Q: The target is the photolyase/cryptochrome alpha/beta domain of Xenopus laevis cryptochrome DASH: RVIICLLRNDLRLHDNEVLHWAHRNADQIVPLYCFDPRHYVGTHYFNFPKTGPHRLKFLLESVRDLRITLKKKGSNLLLRRGKPEEVIEDLVKQLGNVSAVTLHEEATKEETDVESAVKQACTRLGIKYQTFWGSTL

The starting binder is a nanobody: EVQLVESGGGVVQPGGSLRLSCAASGSISFDQNMYWYRQAAGIERELIATISRGGSAGYVDSVKGRFTISRDNSENTMYLQMNSLRAEDTGLYYCAALIWVWQILNDYWGQGTLVTVSS

Backbone model:
Amino acid sequence: RVIICLLRNDLRLHDNEVLHWAHRNADQIVPLYCFDPRHYVGTHYFNFPKTGPHRLKFLLESVRDLRITLKKKGSNLLLRRGKPEEVIEDLVKQLGNVSAVTLHEEATKEETDVESAVKQACTRLGIKYQTFWGSTL
Amino acid sequence: EVQLVESGGGVVQPGGSLRLSCAASGSISFDQNMYWYRQAAGIERELIATISRGGSAGYVDSVKGRFTISRDNSENTMYLQMNSLRAEDTGLYYCAALIWVWQILNDYWGQGTLVTVSS
């Protein structure tokens, strides 16, 4: 059985409930980070353009550092660009044998819209949608 | 180390054909699921064709009937035959593999080969 772990703002490995639950409930796990263009457009618009590239660079470095750390621990991090619900649907079709998608819940409207879209995709695909509360940095 | 290398891209007129190749270097076997993606300027990279470990092919609607994915295990090479090409098919074409090593999913990507469809 395969579980996809959608990582968003929870870019830490220590005490990550999503990863712990996935490890206990699957033979194989797929940690996944999606660079969602909708979040970067909004960030650049509300952050002055001169500061936008530095925030994106910090994010890219943080994601790269997480991938390196996951690889050192015998895992990996898949990176994709696109809407999480679409990326996940493609991965489920590509991998087969996916039993669940798990992620942390977020409070903002943008993130709750993503959660709803992912949940709807899981329902269409016949896979479990499992969330955990409030593990943000 | 495993590398995927695409070739066969070029400039072609609308209605024309191209055959893309994806060769693996290293010890990777093409008995895994393999994929073709494309990326047009200013657009996200999109999955366009799949070939399963068992040889089953899948396509997105925009290329069904025009593109054919295949593999040659003796040459360790995957192909994308592209017929009836249109201007909207212009872009960088990437091959990819998703491969389980033990319990770890690894993705491998080529550098891309450019396809330009113009009159």
């Amino acid at each position: 059985r395969v579980i996809i772990c959608l990582l968003r703002n929870d870019l830490r490995l220590h005490d990550n409930e999503v990863l712990h639950w996935a490890h206990r409930n699957a033979d194989q796990i797929v940690p996944l980070y999606c660079f969602d263009p909708r979040h970067y457009v909004g960030t650049h618009y509300f952050n002055f353009p001169k500061t936008g590239p530095h925030r994106l660079k910090f994010l890219l470095e943080s994601v790269r550092d997480l991938r390196i750390t996951l690889k050192k621990k015998g895992s990996n991090l898949l990176l994709r660009r696109g809407k999480p619900e679409e990326v996940i649907e493609d991965l489920v079709k590509q991998l087969g044998n996916v039993s669940a998608v798990t992620l942390h819940e977020e409070a903002t409207k943008e993130e709750t819209d993503v959660e709803s879209a992912v949940k709807q995709a899981c329902t269409r695909l016949g896979i479990k949608y499992q969330t955990f509360w409030g593990s943000t940095l | 180390e495993v590398q995927l290398v695409e070739s066969g891209g070029g400039v072609v007129q609308p209605g024309g054909s191209l055959r893309l190749s994806c060769a693996a270097s290293g010890s990777i076997s093409f008995d895994q699921n393999m994929y073709w993606y494309r990326q047009a300027a200013g657009i996200e990279r999109e999955l366009i064709a799949t070939i399963s470990r068992g040889g089953s092919a899948g396509y997105v609607d925009s290329v069904k009937g025009r593109f054919t994915i295949s593999r040659d295990n003796s040459e360790n090479t995957m192909y994308l035959q592209m017929n009836s090409l249109r201007a909207e098919d212009t872009g960088l074409y990437y091959c990819a593999a998703l491969i389980w090593v033990w319990q770890i999913l690894n993705d491998y990507w080529g550098q891309g080969t450019l396809v330009t469809v113009s009159s």

What site are we looking at?

A: A surface of strands, loops and helices, with both hydrophobic and polar side chains. All structures and outcomes here are computed, not measured in an assay. Numbering is sequential along each chain, rather than by an antibody scheme.

Q: Call the best design so far the template. Is I104L+L105V, in the binder's CDR3 loop, a gain or a loss?

A: The starting binder has no reliable placement, so the old residues' partners are unknown. The prediction is a loss. Both side chains stay hydrophobic but change shape, and no dependable contacts explain the result.

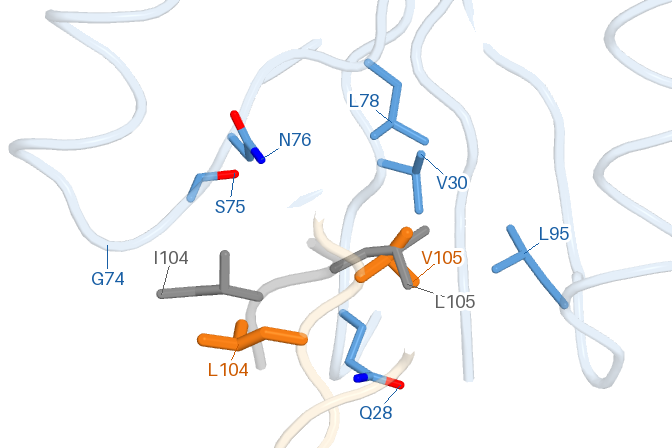
I104L+L105V near target V30, N76 and L95, with old side chains gray, new ones orange and target residues blue. Only one of the repeated predictions is pictured each time, with dashes for its possible hydrogen bonds; the text goes by what most predictions agree on, which may be fewer bonds.

Q: Would W100F+D107F, also in CDR3, improve on the template?

A: Neither old residue has known partners. No, it is a predicted setback. One aromatic shrinks and another replaces a charge, but the placement stays uncertain.

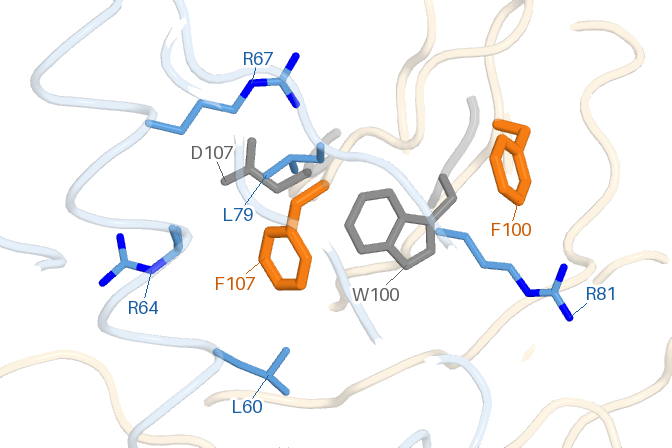
W100F+D107F near target L60, R64 and R67, with the old binder laid onto the new pose.

Q: W100F+I104G: good idea or bad?

A: What W100 and I104 touch is unclear. Bad idea; predicted binding drops. Glycine removes a side chain and may loosen CDR3, though no trustworthy pose confirms that.

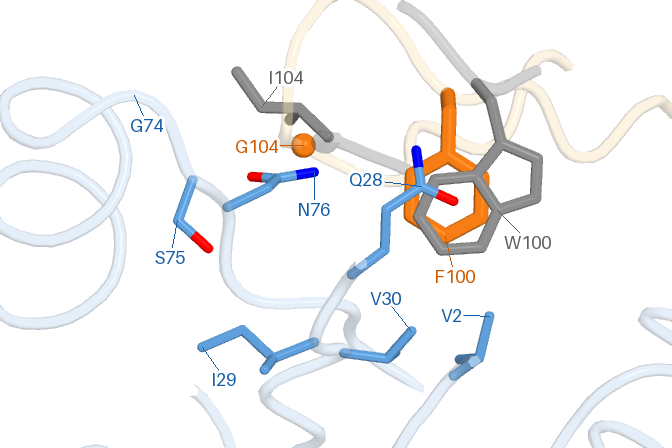
W100F+I104G near target V2, I29 and N76.

Q: What is the net effect of Y35S+L105T, in CDR1 and CDR3?

A: The original contacts are unresolved. A net loss is expected. Both edits trade hydrophobic bulk for a small hydroxyl-bearing side chain, and the binder still fails to settle.

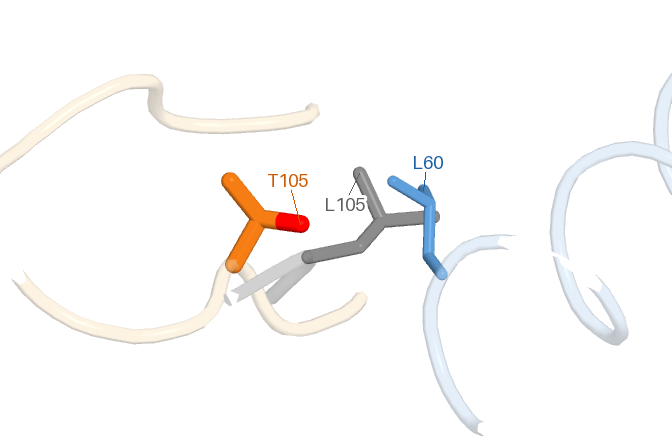
L105T near target L60, with the old binder laid onto the new pose.

Q: Where does N33T+L98Y+W100Y, in the same loops, land relative to the template?

A: These residues have no established partners either. It lands below in predicted binding, with a pose too doubtful to say why.

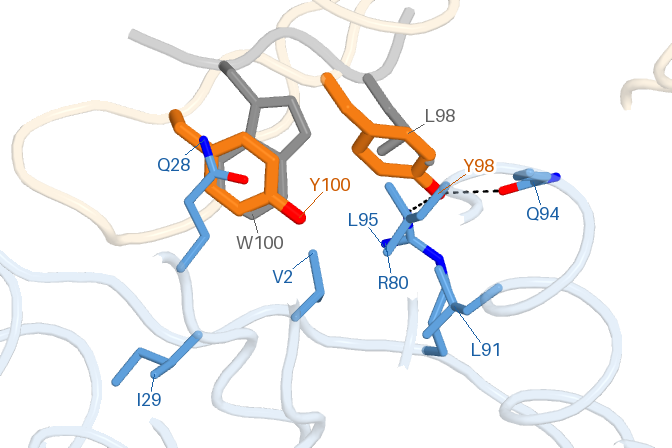
L98Y+W100Y near target V2, R80 and L95.

Q: Is W100V+W102S, in CDR3, a gain or a loss?

A: Neither tryptophan can be placed against the target. Seemingly a loss, as modelled. Two large aromatics go, and no convincing interface emerges.

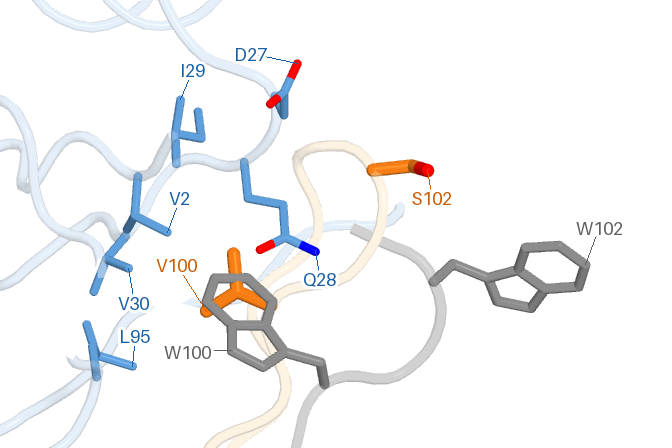
W100V+W102S near target V2, D27 and Q28.

Q: Would switching to W100S+L105M+D107L improve CDR3?

A: The old contacts are again unknown. No, a computed setback. The placement remains ambiguous, so the cause does too. The starting design is still the template.

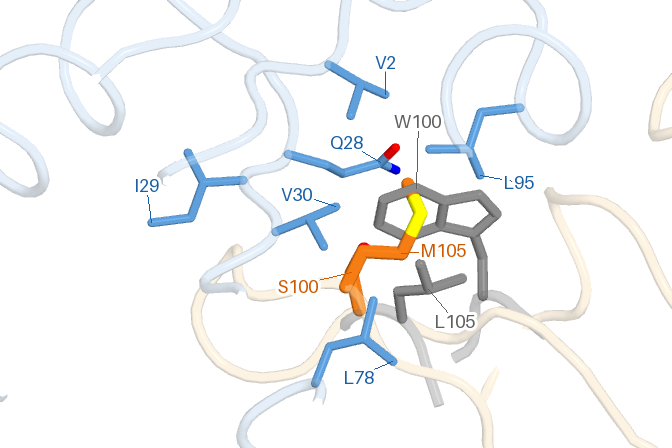
W100S+L105M near target V2, V30 and L95.

Q: W100F+Q103R in CDR3: good idea or bad?

A: W100 and Q103 have no dependable contacts. Good idea; predicted affinity rises sharply, and this becomes the template. F100 nestles against target V2, Q28, V30 and L95. R103 hydrogen-bonds to the backbone of target H23, A26 and D27, while its own backbone pairs with target I29.

Phenylalanine suits that largely hydrophobic patch, and arginine's long, donor-rich side chain suits backbone carbonyls. W100F also appears in losing combinations, so R103 may be the anchor, but neither edit is tested alone.

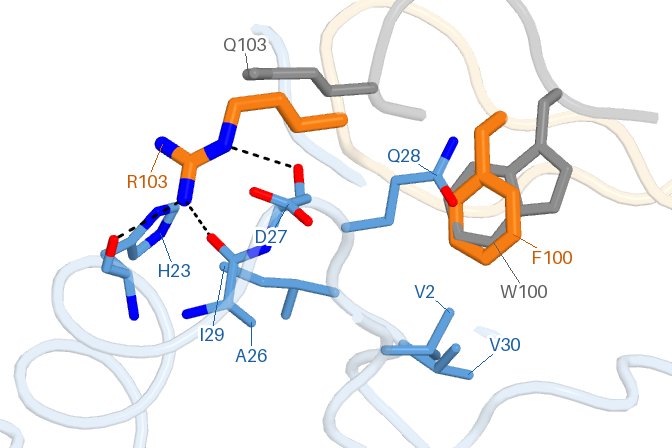
W100F+Q103R near target V2, H23, A26, D27 and V30.

Q: What is the net effect of Q32I+W102S+N106G?

A: Q32 in CDR1 and W102 in CDR3 make no lasting contact, while N106 in CDR3 rests against target N76 and hydrogen-bonds to it. A net gain is predicted, and all three edits carry forward.

I32 lies against target Q94 and L95, S102 stays free, and G106 only grazes target N76 and L78. Binder N33 now meets target Q94 and hydrogen-bonds to it, while binder Y35 loses its packing there. Binder R53 gains a hydrogen bond to the target's L95 backbone. Better coverage of this helix plausibly outweighs the lost N76 bond, though the credit cannot be divided.

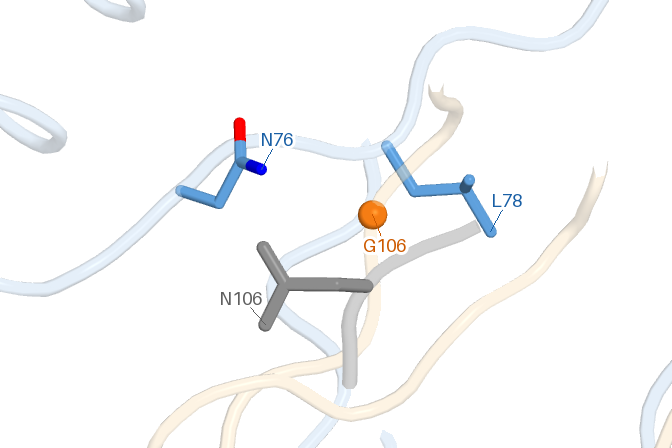
N106G near target N76 and L78.

Q: Where does F30S, in CDR1, land?

A: F30 has no steady partner. The variant is predicted on par, so the template stays. S30 brushes target Q28, and binder E44 gains a salt bridge with target R81. The binder loses N33's packing against Q94, F100's against V30, and R53's bond to L95. These shifts may cancel.

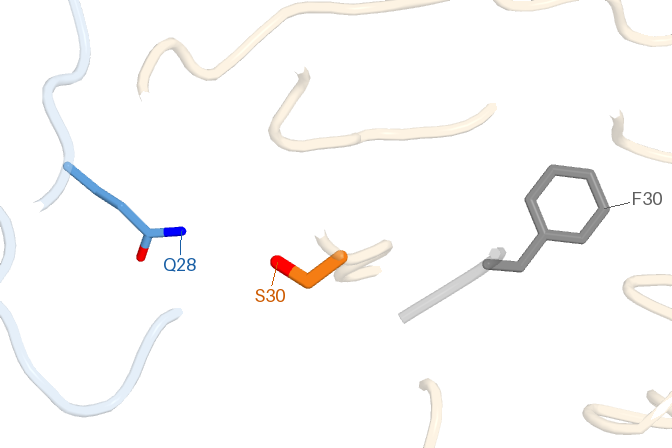
F30S near target Q28, with the old binder laid onto the new pose.

Q: Is F30S+G54N a gain or a loss?

A: Neither F30 nor G54, in CDR2, consistently touches the target. Computationally a wash, and not kept. S30 skims target Q28 and N54 finds no partner, suggesting both are peripheral. The same N33 packing and R53 bond disappear, as does binder D107's packing against target L78.

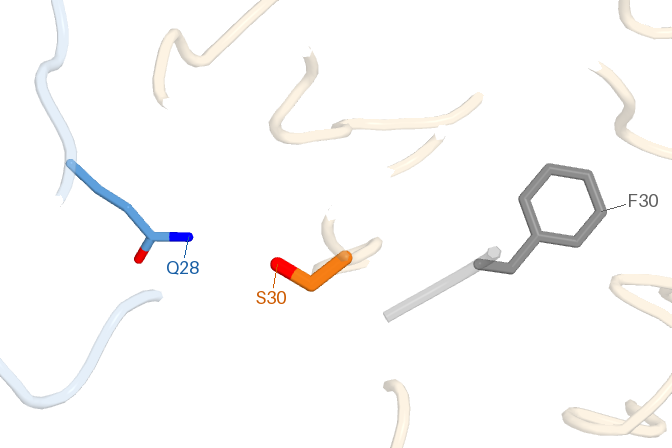
F30S beside target Q28, with the old binder overlaid on the new pose.

Q: Would Y35S alone improve on the template?

A: Y35 only grazes target R80 and Q94. No, the predicted change is lateral, and the template stands. S35 has no steady contact, and binder R103 gains a hydrogen bond to target H23. The N33 packing and R53 bond go again, along with binder L98's packing against target L78. The ring seems dispensable here.

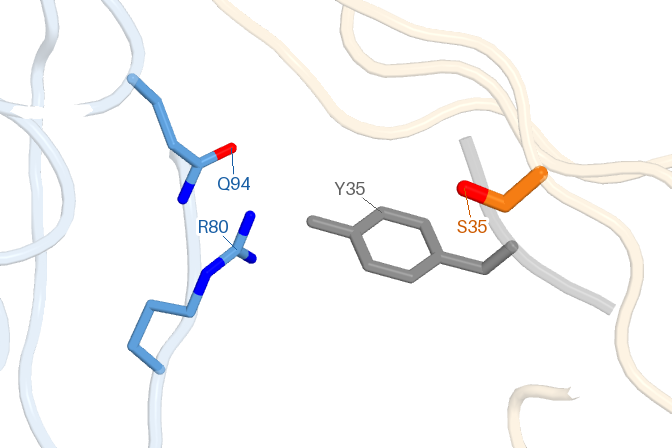
Y35S near target R80 and Q94.

Q: S29D in CDR1: good idea or bad?

A: S29 has no stable contact with the target. Good idea; modelled affinity rises, and the edit joins the template. D29 has no stable contact either, and the N33 packing and R53 bond are lost, so the contacts do not explain this gain.

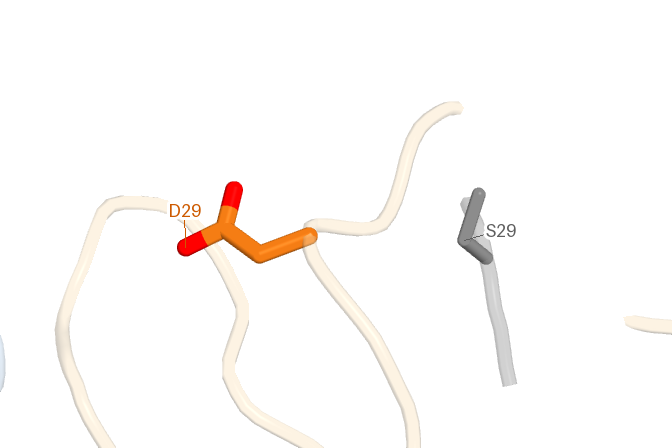
S29D, with the old binder laid onto the new pose and no target residue close enough to draw.

Q: What is the net effect of F30S on this template?

A: F30 now sits against target Q28. No net effect is predicted, so F30 stays. S30 touches Q28 lightly, while binder R103 gains packing there and loses its bond to the target's H23 backbone. The ring apparently adds little even when in contact.

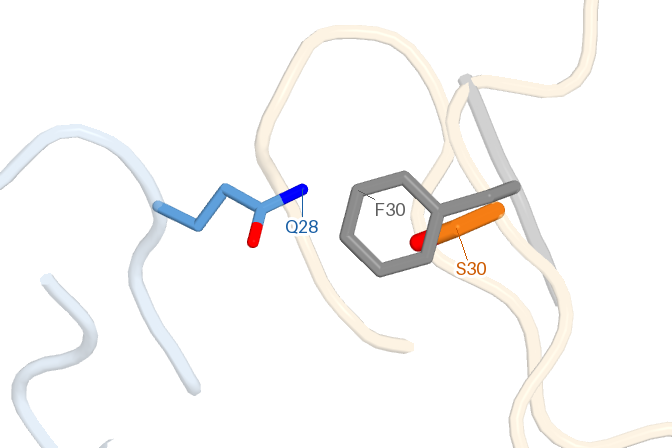
F30S near target Q28.

Q: Where does F100Y+L105S+D107F, in CDR3, land?

A: F100 covers target V2, Q28, V30 and L95. L105 lies against target V30 and L95 and pairs backbones with I29, and D107 forms a salt bridge with target R80. The variant lands far below the template in predicted binding, and has no reliable pose. Hydroxyls may be costly on the hydrophobic patch, and phenylalanine cannot keep the salt bridge, but no single edit can be blamed.

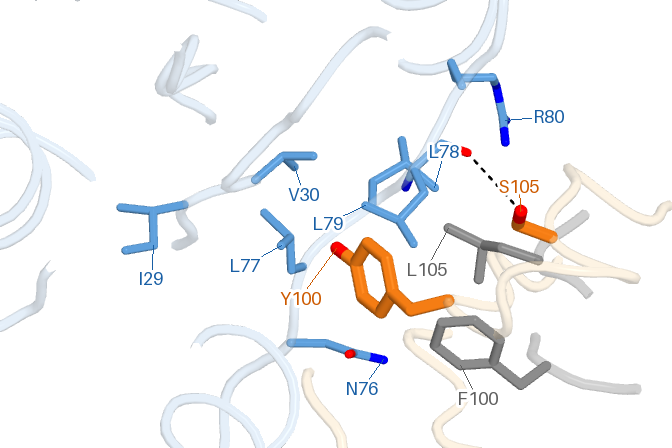
F100Y+L105S near target I29, V30 and L78, with the old binder laid onto the new pose.

Q: Which design is best overall?

A: The one carrying S29D+Q32I+W100F+W102S+Q103R+N106G, which has a confidently modelled interface and far better predicted binding than the start: EVQLVESGGGVVQPGGSLRLSCAASGSIDFDINMYWYRQAAGIERELIATISRGGSAGYVDSVKGRFTISRDNSENTMYLQMNSLRAEDTGLYYCAALIFVSRILGDYWGQGTLVTVSS

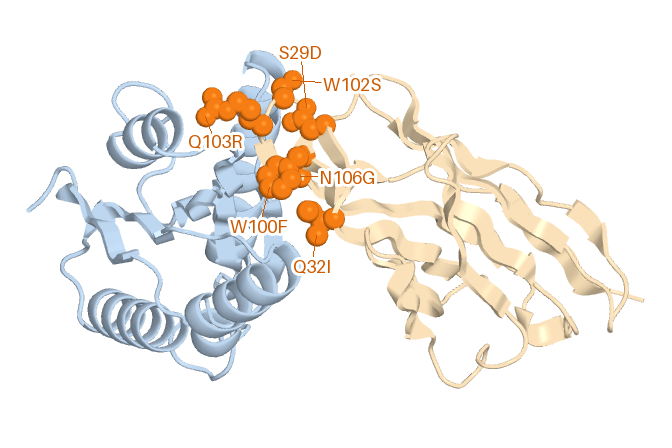
The final complex, with the target pale blue, the binder pale orange and side chains that differ from the start as orange spheres.

Q: What does this target want from a binder?

A: The predictions favor a CDR3 that pairs its backbone with the target strand at I29 and sets hydrophobic side chains around it: F100 and L105 against target V30 and L95, I104 against I29 and P31, and L98 against L78. Polar binder residues complete the grip, with R103 reaching the target backbone at H23, A26 and D27, D107 pairing with R80, and Y108 bonding to N76.

In CDR1, they favor hydrophobic I32 and hydrogen-bonding N33 at target Q94, plus aspartate at binder position 29 for unclear reasons. Binder positions 30, 35 and 54 tolerate the edits tried. They argue against making binder positions 100 and 105 more polar while removing the charge at 107. Every variant altering I104, L105 or D107 fares worse, though none of those edits is tested alone.